# Recognizing a loop-and-strand surface: a nanobody against a bacterial RNA-binding protein

The site on this bacterial RNA-binding protein poses a mixed chemical problem. Acidic side chains lie near small hydrophobic patches, and a turn rich in glycine and cysteine offers backbone groups but few large side chains to grip. A binder has to accommodate charge, hydrogen bonding and shape together.

Target sequence: MAQTEHNDVILESTITCPHCGHQQLERMPVNACVHFYDCVGCGQMLRPRPGDCCVFCSYGSVKCPSCQ

Starting nanobody: QVQLVETGGGLVQAGGSLRLSCVASGGTFSTLTMGWFRQAPGKERDFVAGIRPSGGETYYQDSVKGRFTISRDNAKNTVYLQMNSLKPEDTAVYYCKAVWRSGDSYLNVYYVWGRGTLVTVSS

Structure prediction before any mutation:
Amino acid sequence: MAQTEHNDVILESTITCPHCGHQQLERMPVNACVHFYDCVGCGQMLRPRPGDCCVFCSYGSVKCPSCQ
Amino acid sequence: QVQLVETGGGLVQAGGSLRLSCVASGGTFSTLTMGWFRQAPGKERDFVAGIRPSGGETYYQDSVKGRFTISRDNAKNTVYLQMNSLKPEDTAVYYCKAVWRSGDSYLNVYYVWGRGTLVTVSS
């Protein structure tokens, strides 16, 4: 899959923890899918929902770069 | 290095109570999110309760809500789990967890587990 130029890609995404509601602004990696994310609000580890490739697609305000 | 030691586990009859303690050392306790997790034989380690550094926000697994209370004493570097109305299904090894962030990236989130304390609830 051809990668979009960086001017077309949004790299900031706010993860909202589905368990405690803690919100954390993150800068997403361009060429990686994040499968494990530890919430500092409640201590629980987040994993993507079934069918999603990364935690940003599941819980983020913006999908990971490869899904944009 | 943050280290966690749990105490207070034991054998108790159903309907009884126990209080678990987790003493933290090596680090700044007031910045740690603290949690209790439990693992029954053959099962994954499950979340039980969590408490933010300020102590003002607490979170509970639905199955323990109303029966268990997490609290912290930052002067003693200790987090507690008060367990009331215990049931046989509460039998597990209980683990203390600390989580903190020391940077501007999700890659700078760290955690540590305690060694666990066994709670056995007999019918």

Residues are numbered sequentially along each chain, not by an antibody scheme. All structures and effects come from comparing computed models, and none is measured. Each design mutates the baseline, the best binder up to that point.

At the outset, the nanobody's CDR1 and CDR2 meet the target's Val40–Cys42 turn, while CDR3 reaches across target Glu26, Pro29 and Asp38.

## p.Thr33Asn

With p.Thr33Asn in CDR1, the binder is predicted to bind less tightly. Threonine hydrogen-bonds to the backbone of target Val40 and packs against Val40 and Cys42. Asparagine keeps the bond but packs against Gly41 instead. The pose shifts, and binder Arg52 loses its hold on Gly41. Threonine's compact, branched shape may seat this turn better. The baseline stands.

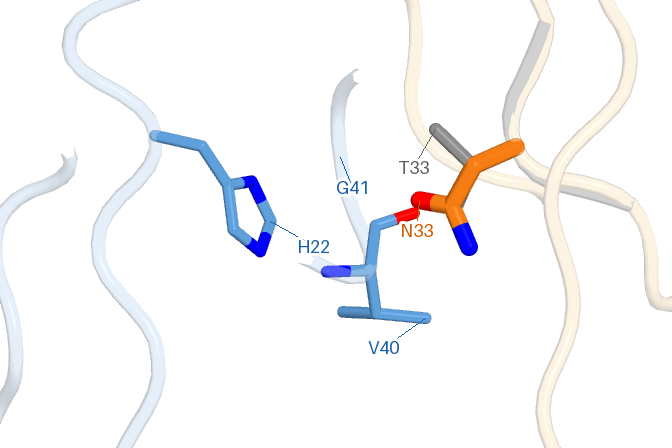
The p.Thr33Asn site near target His22, Val40 and Gly41, with the old binder laid onto the new pose (old side chain gray, new orange, target residues blue). Each close-up shows one of several predicted models, with close polar atoms joined by dashes; the description keeps to bonds found in a majority of the models.

## p.Thr33Ile

As for p.Thr33Ile, the modelled binder holds the target far more loosely. Isoleucine preserves the packing on target Val40 and Cys42 but has no hydroxyl for the backbone hydrogen bond. Taken with asparagine, this suggests that the position needs both a polar group and a close fit. Threonine stays.

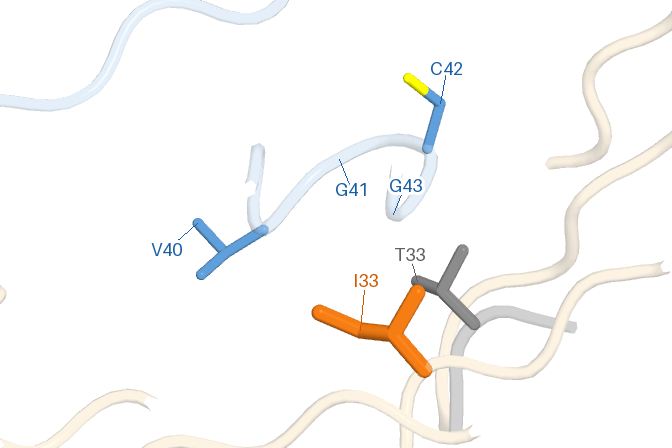
The p.Thr33Ile site beside target Val40, Gly41, Cys42 and Gly43.

## p.Arg52Phe

Should p.Arg52Phe be adopted, the target is expected to be held much more weakly. This CDR2 arginine packs on target Gly41 and hydrogen-bonds to its backbone, a bond that a phenyl ring cannot make. The variant has no reliable pose, so its own contacts are unknown. It is dropped.

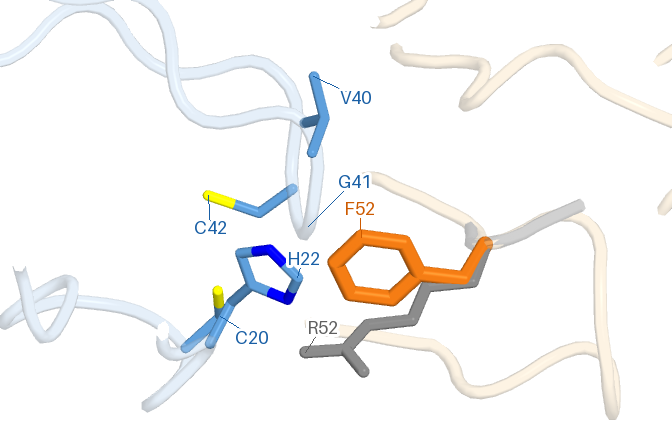
The p.Arg52Phe variant laid onto the earlier pose, near target His22, Gly41 and Cys42.

## p.Arg101Gly

According to the model, p.Arg101Gly likely diminishes binding greatly. In CDR3, Arg101 packs against target Gln24 and forms a salt bridge with Glu26. Glycine removes both charge and reach, and may also loosen the loop. No convincing complex emerges, and the baseline is unchanged.

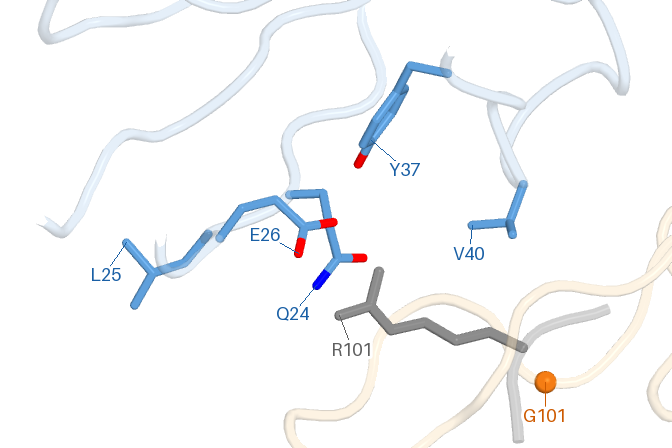
The p.Arg101Gly variant laid onto the earlier pose, near target Gln24, Glu26 and Val40.

## p.Val99Phe

The expectation is that p.Val99Phe weakens binding sharply. This CDR3 valine rests against target Val40 and Gly43, where the partners approach closely. An aromatic ring is probably too bulky, although the pose is too uncertain to show a clash. Valine is retained.

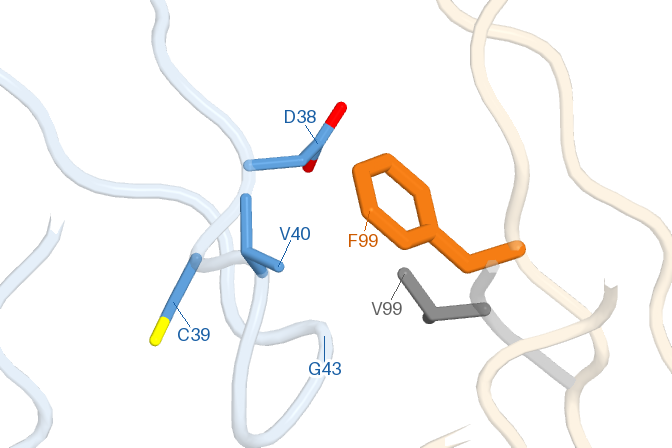
The p.Val99Phe site beside target Asp38, Cys39, Val40 and Gly43.

## p.Gly50Ile

With p.Gly50Ile in CDR2, the binder appears in the model to bind far less tightly. Glycine only grazes target Cys42, and isoleucine leaves the complex without a dependable pose. The space beside the turn may be too shallow for a large, branched side chain. The mutation is discarded.

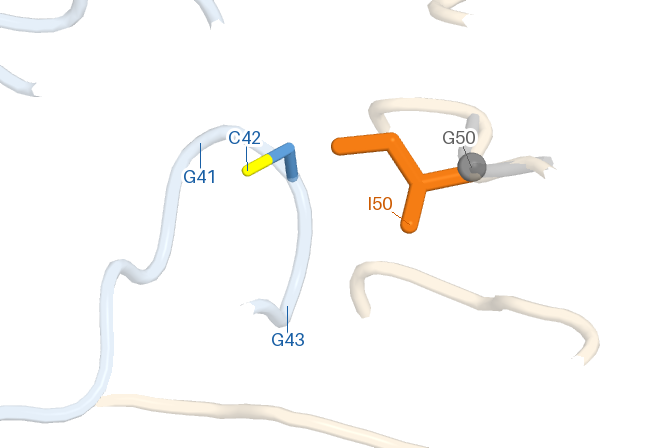
The p.Gly50Ile variant laid onto the earlier pose, beside target Gly41, Cys42 and Gly43.

## p.Thr33Ser, p.Arg101Tyr and p.Asp104Leu

For p.Thr33Ser, p.Arg101Tyr and p.Asp104Leu together, predicted binding is much looser, with no trustworthy pose. Serine lacks the methyl group that threonine can offer the target's turn, tyrosine cannot form the salt bridge to target Glu26, and leucine replaces a CDR3 residue that scarcely meets Glu26. The loss cannot be assigned to one mutation, and none is kept.

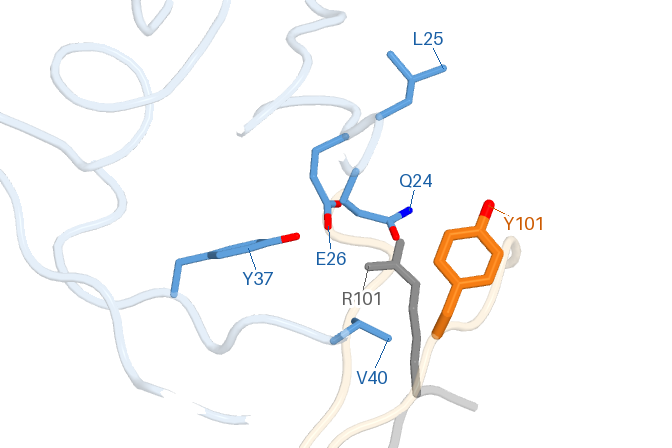
The p.Arg101Tyr site near target Gln24, Glu26, Tyr37 and Val40.

## p.Tyr59Ile

Should p.Tyr59Ile be adopted, the target is expected to be held about equally tightly. This CDR2 tyrosine packs on target Cys20 and Cys42, whereas isoleucine reaches only Cys20. The aromatic ring thus seems dispensable, but the baseline keeps it.

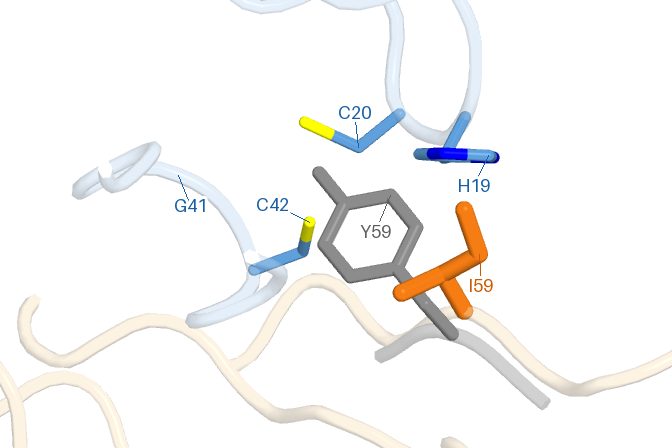
The p.Tyr59Ile site near target His19, Cys20, Gly41 and Cys42.

## p.Arg52Tyr

By the model's account, p.Arg52Tyr likely diminishes binding severely, and the pose is again unresolved. Tyrosine can donate a hydrogen bond, but its rigid ring may be unable to reach the backbone of target Gly41 as arginine does. Both aromatic results point toward a flexible polar side chain, possibly a charged one. Arginine remains.

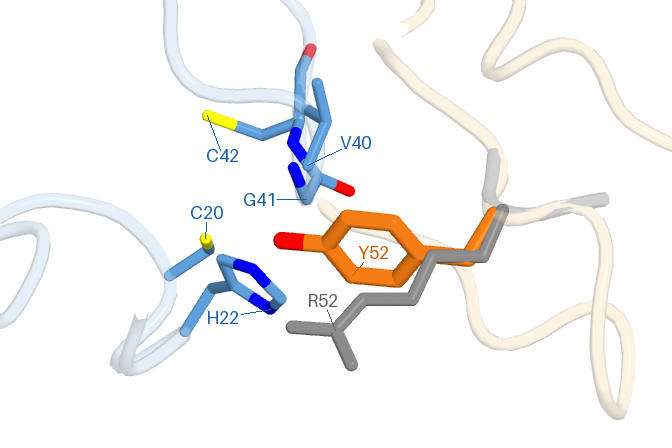
The p.Arg52Tyr variant laid onto the earlier pose, near target His22, Gly41 and Cys42.

## p.Gly50Ser, p.Asp104Asn and p.Tyr111Ser

The prediction is that p.Gly50Ser, p.Asp104Asn and p.Tyr111Ser together strengthen binding. Where glycine hardly reached target Cys42, Ser50 packs against it and hydrogen-bonds to its backbone. In CDR3, Ser111 replaces tyrosine's packing on target Asp38 with a hydrogen bond. Asn104 remains marginal to target Glu26 but removes a nearby negative charge. Any of these could contribute, and all three enter the baseline.

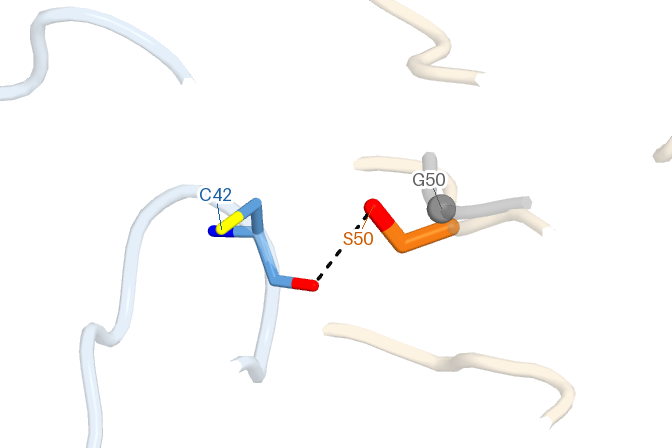
The p.Gly50Ser site beside target Cys42.

## p.Tyr106Pro

With p.Tyr106Pro in CDR3, the binder is computed to bind more tightly. Tyrosine packs on target Pro29, Val34 and Tyr37, and its backbone hydrogen-bonds to Glu26. Proline gives up that bond but keeps the packing and extends it to Glu26 and Phe56. Binder Asn104 also gains a backbone-to-backbone hydrogen bond with target Arg27. The compact ring probably suits this hydrophobic patch and may stiffen the loop. Proline is carried forward.

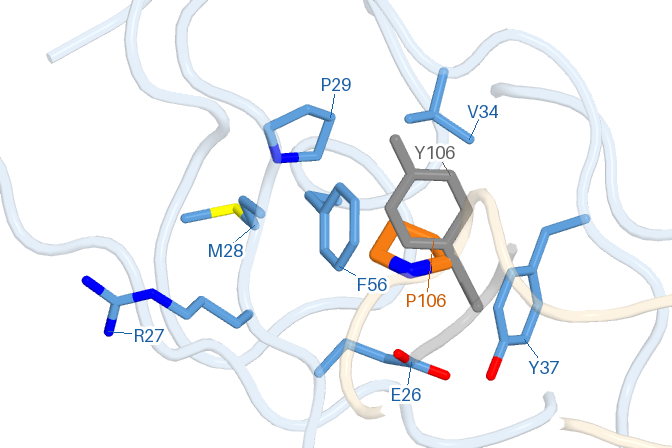
The p.Tyr106Pro site among target Glu26, Pro29, Val34, Tyr37 and Phe56.

## p.Val99His, p.Leu107Met and p.Ser111Arg

Regarding p.Val99His, p.Leu107Met and p.Ser111Arg, all in CDR3, the modelled binder holds the target far more loosely. His99 gains a hydrogen bond to the backbone of target Cys39 but loses valine's packing on Val40. Met107 rests on target Pro29 as leucine did, and Arg111 turns the hydrogen bond with Asp38 into a salt bridge. Meanwhile, binder Thr33 loses its hold on the turn. Bulk at position 99 could be responsible, but it is not isolated here. The set is rejected.

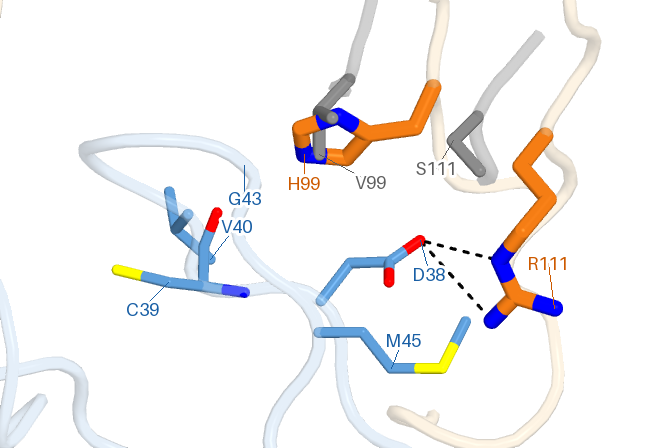
The p.Val99His and p.Ser111Arg sites near target Asp38, Cys39, Val40 and Gly43.

## p.Ser105Thr

Should p.Ser105Thr be adopted, the predicted hold on the target stays about the same. This CDR3 serine only brushes target Glu26 and Arg27, and threonine makes no lasting contact. Gains and losses elsewhere seem to balance. Serine stays.

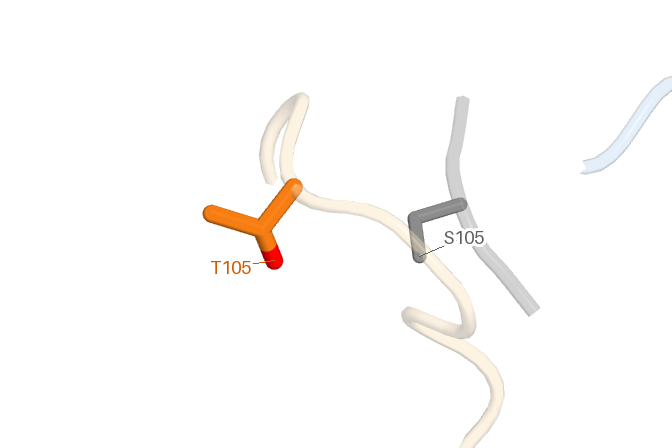
The p.Ser105Thr site, with the old binder laid onto the new pose and no target residue close enough to draw.

## p.Leu107Tyr

From what the model says, p.Leu107Tyr likely has little effect on binding. Leucine and tyrosine both pack on target Pro29, so either nonpolar surface appears to serve, and the larger ring finds no further partner. The baseline keeps leucine.

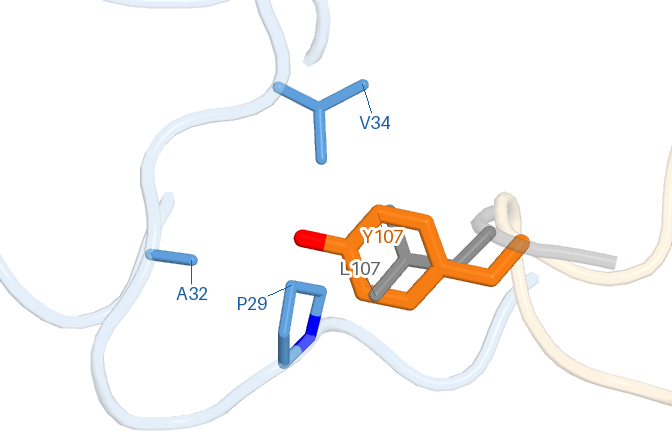
The p.Leu107Tyr site near target Pro29, Ala32 and Val34.

## p.Arg101Lys

The computed result is that p.Arg101Lys strengthens binding. Like arginine in the baseline, lysine packs on target Gln24 and Val40 and forms the salt bridge with Glu26. Elsewhere, binder Val99 loses its packing on Val40. The contacts do not explain the gain, though the slimmer cation may fit more easily. Lysine joins the baseline.

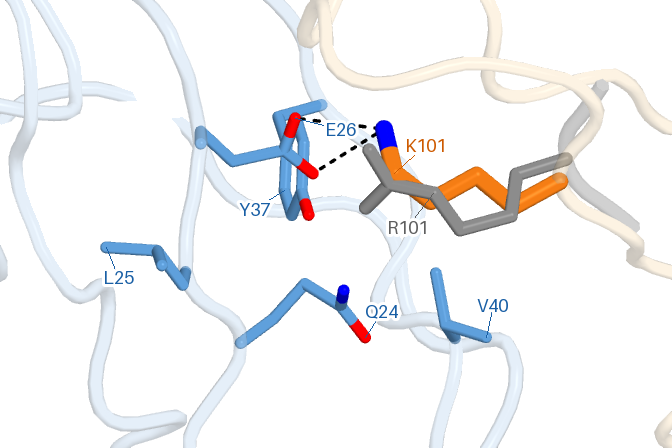
The p.Arg101Lys site near target Gln24, Glu26, Tyr37 and Val40.

## p.Ser50Asn

With p.Ser50Asn, the binder is predicted to bind less tightly. In the current baseline, serine simply packs on target Cys42. Asparagine does so too and adds a hydrogen bond to the backbone of Gly41, but binder Thr33 loses its packing on Val40. As with isoleucine, the larger side chain may crowd the turn. Serine is retained.

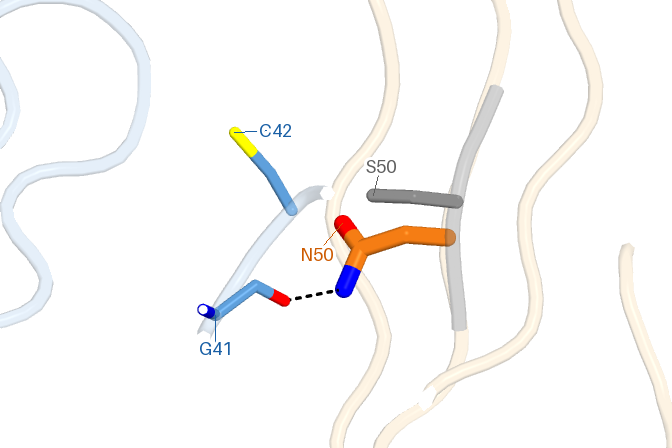
The p.Ser50Asn site beside target Gly41 and Cys42.

## p.Ser105Asp

As for p.Ser105Asp, modelled binding is looser. Aspartate, like serine, hardly meets target Glu26 and Arg27, so the contacts offer no explanation. Repulsion from Glu26 is plausible, since charges act at a distance and neutral threonine is tolerated. The baseline stands.

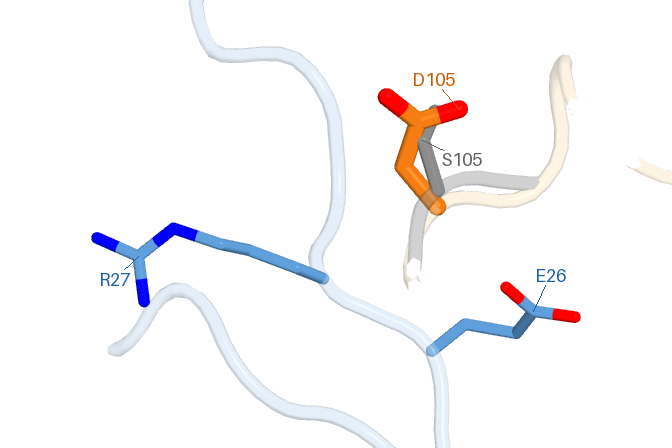
The p.Ser105Asp site near target Glu26 and Arg27.

## p.Ser105Leu, p.Leu107Glu and p.Ser111Gln

Should p.Ser105Leu, p.Leu107Glu and p.Ser111Gln be adopted, the target is expected to be held more weakly. Leu105 gains packing on target Arg27, and Gln111 keeps the hydrogen bond to Asp38 while also packing against it. Glu107 loses leucine's contact with target Pro29, and binder Thr33 slips off Val40. A carboxylate is a poor partner for proline's ring, but the mutations cannot be judged separately. None is kept.

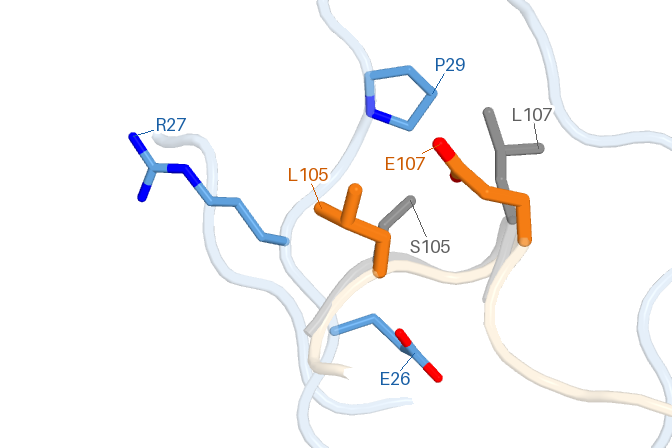
The p.Ser105Leu and p.Leu107Glu sites near target Glu26, Arg27 and Pro29.

## The resulting nanobody

The best design carries p.Gly50Ser, p.Arg101Lys, p.Asp104Asn, p.Tyr106Pro and p.Tyr111Ser. It is predicted to bind far more tightly than the starting nanobody, and its interface is modelled with confidence.

Final sequence: QVQLVETGGGLVQAGGSLRLSCVASGGTFSTLTMGWFRQAPGKERDFVASIRPSGGETYYQDSVKGRFTISRDNAKNTVYLQMNSLKPEDTAVYYCKAVWKSGNSPLNVYSVWGRGTLVTVSS

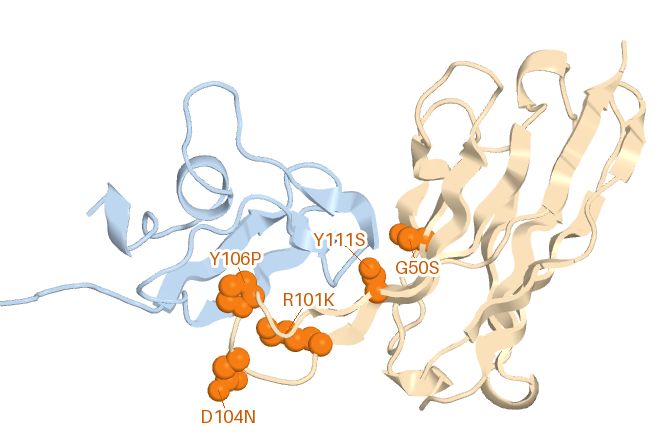
The whole final complex, with the target pale blue, the binder pale orange and side chains that differ from the start as orange spheres.

## What the target asks of a binder

At the target's Val40–Gly43 stretch, the predictions favor small, close-fitting binder residues: Thr33 for combined packing and backbone hydrogen bonding, Ser50 against Cys42, and Val99 against Gly43 and nearby Asp38. Long, polar Arg52 flanks the turn, finally packing on target Gly41 and hydrogen-bonding to His22.

Opposite the target's acids, they favor a cation at binder position 101, preferably lysine, paired with Glu26. Binder Lys97 forms a salt bridge with target Asp38, and Ser111 hydrogen-bonds to it, though Lys97 is never varied and Ser111 is never tested alone.

On the target's hydrophobic patch of Pro29, Val34, Tyr37 and Phe56, they favor compact Pro106, with leucine or tyrosine at binder position 107. Position 59 also allows some latitude.

The predictions disfavor added bulk at binder positions 33, 50 and 99, aromatic rings at 52, loss of the cationic side chain at 101, and an acid at 105. Near the turn, an extra hydrogen bond does not appear to repay a disturbed fit.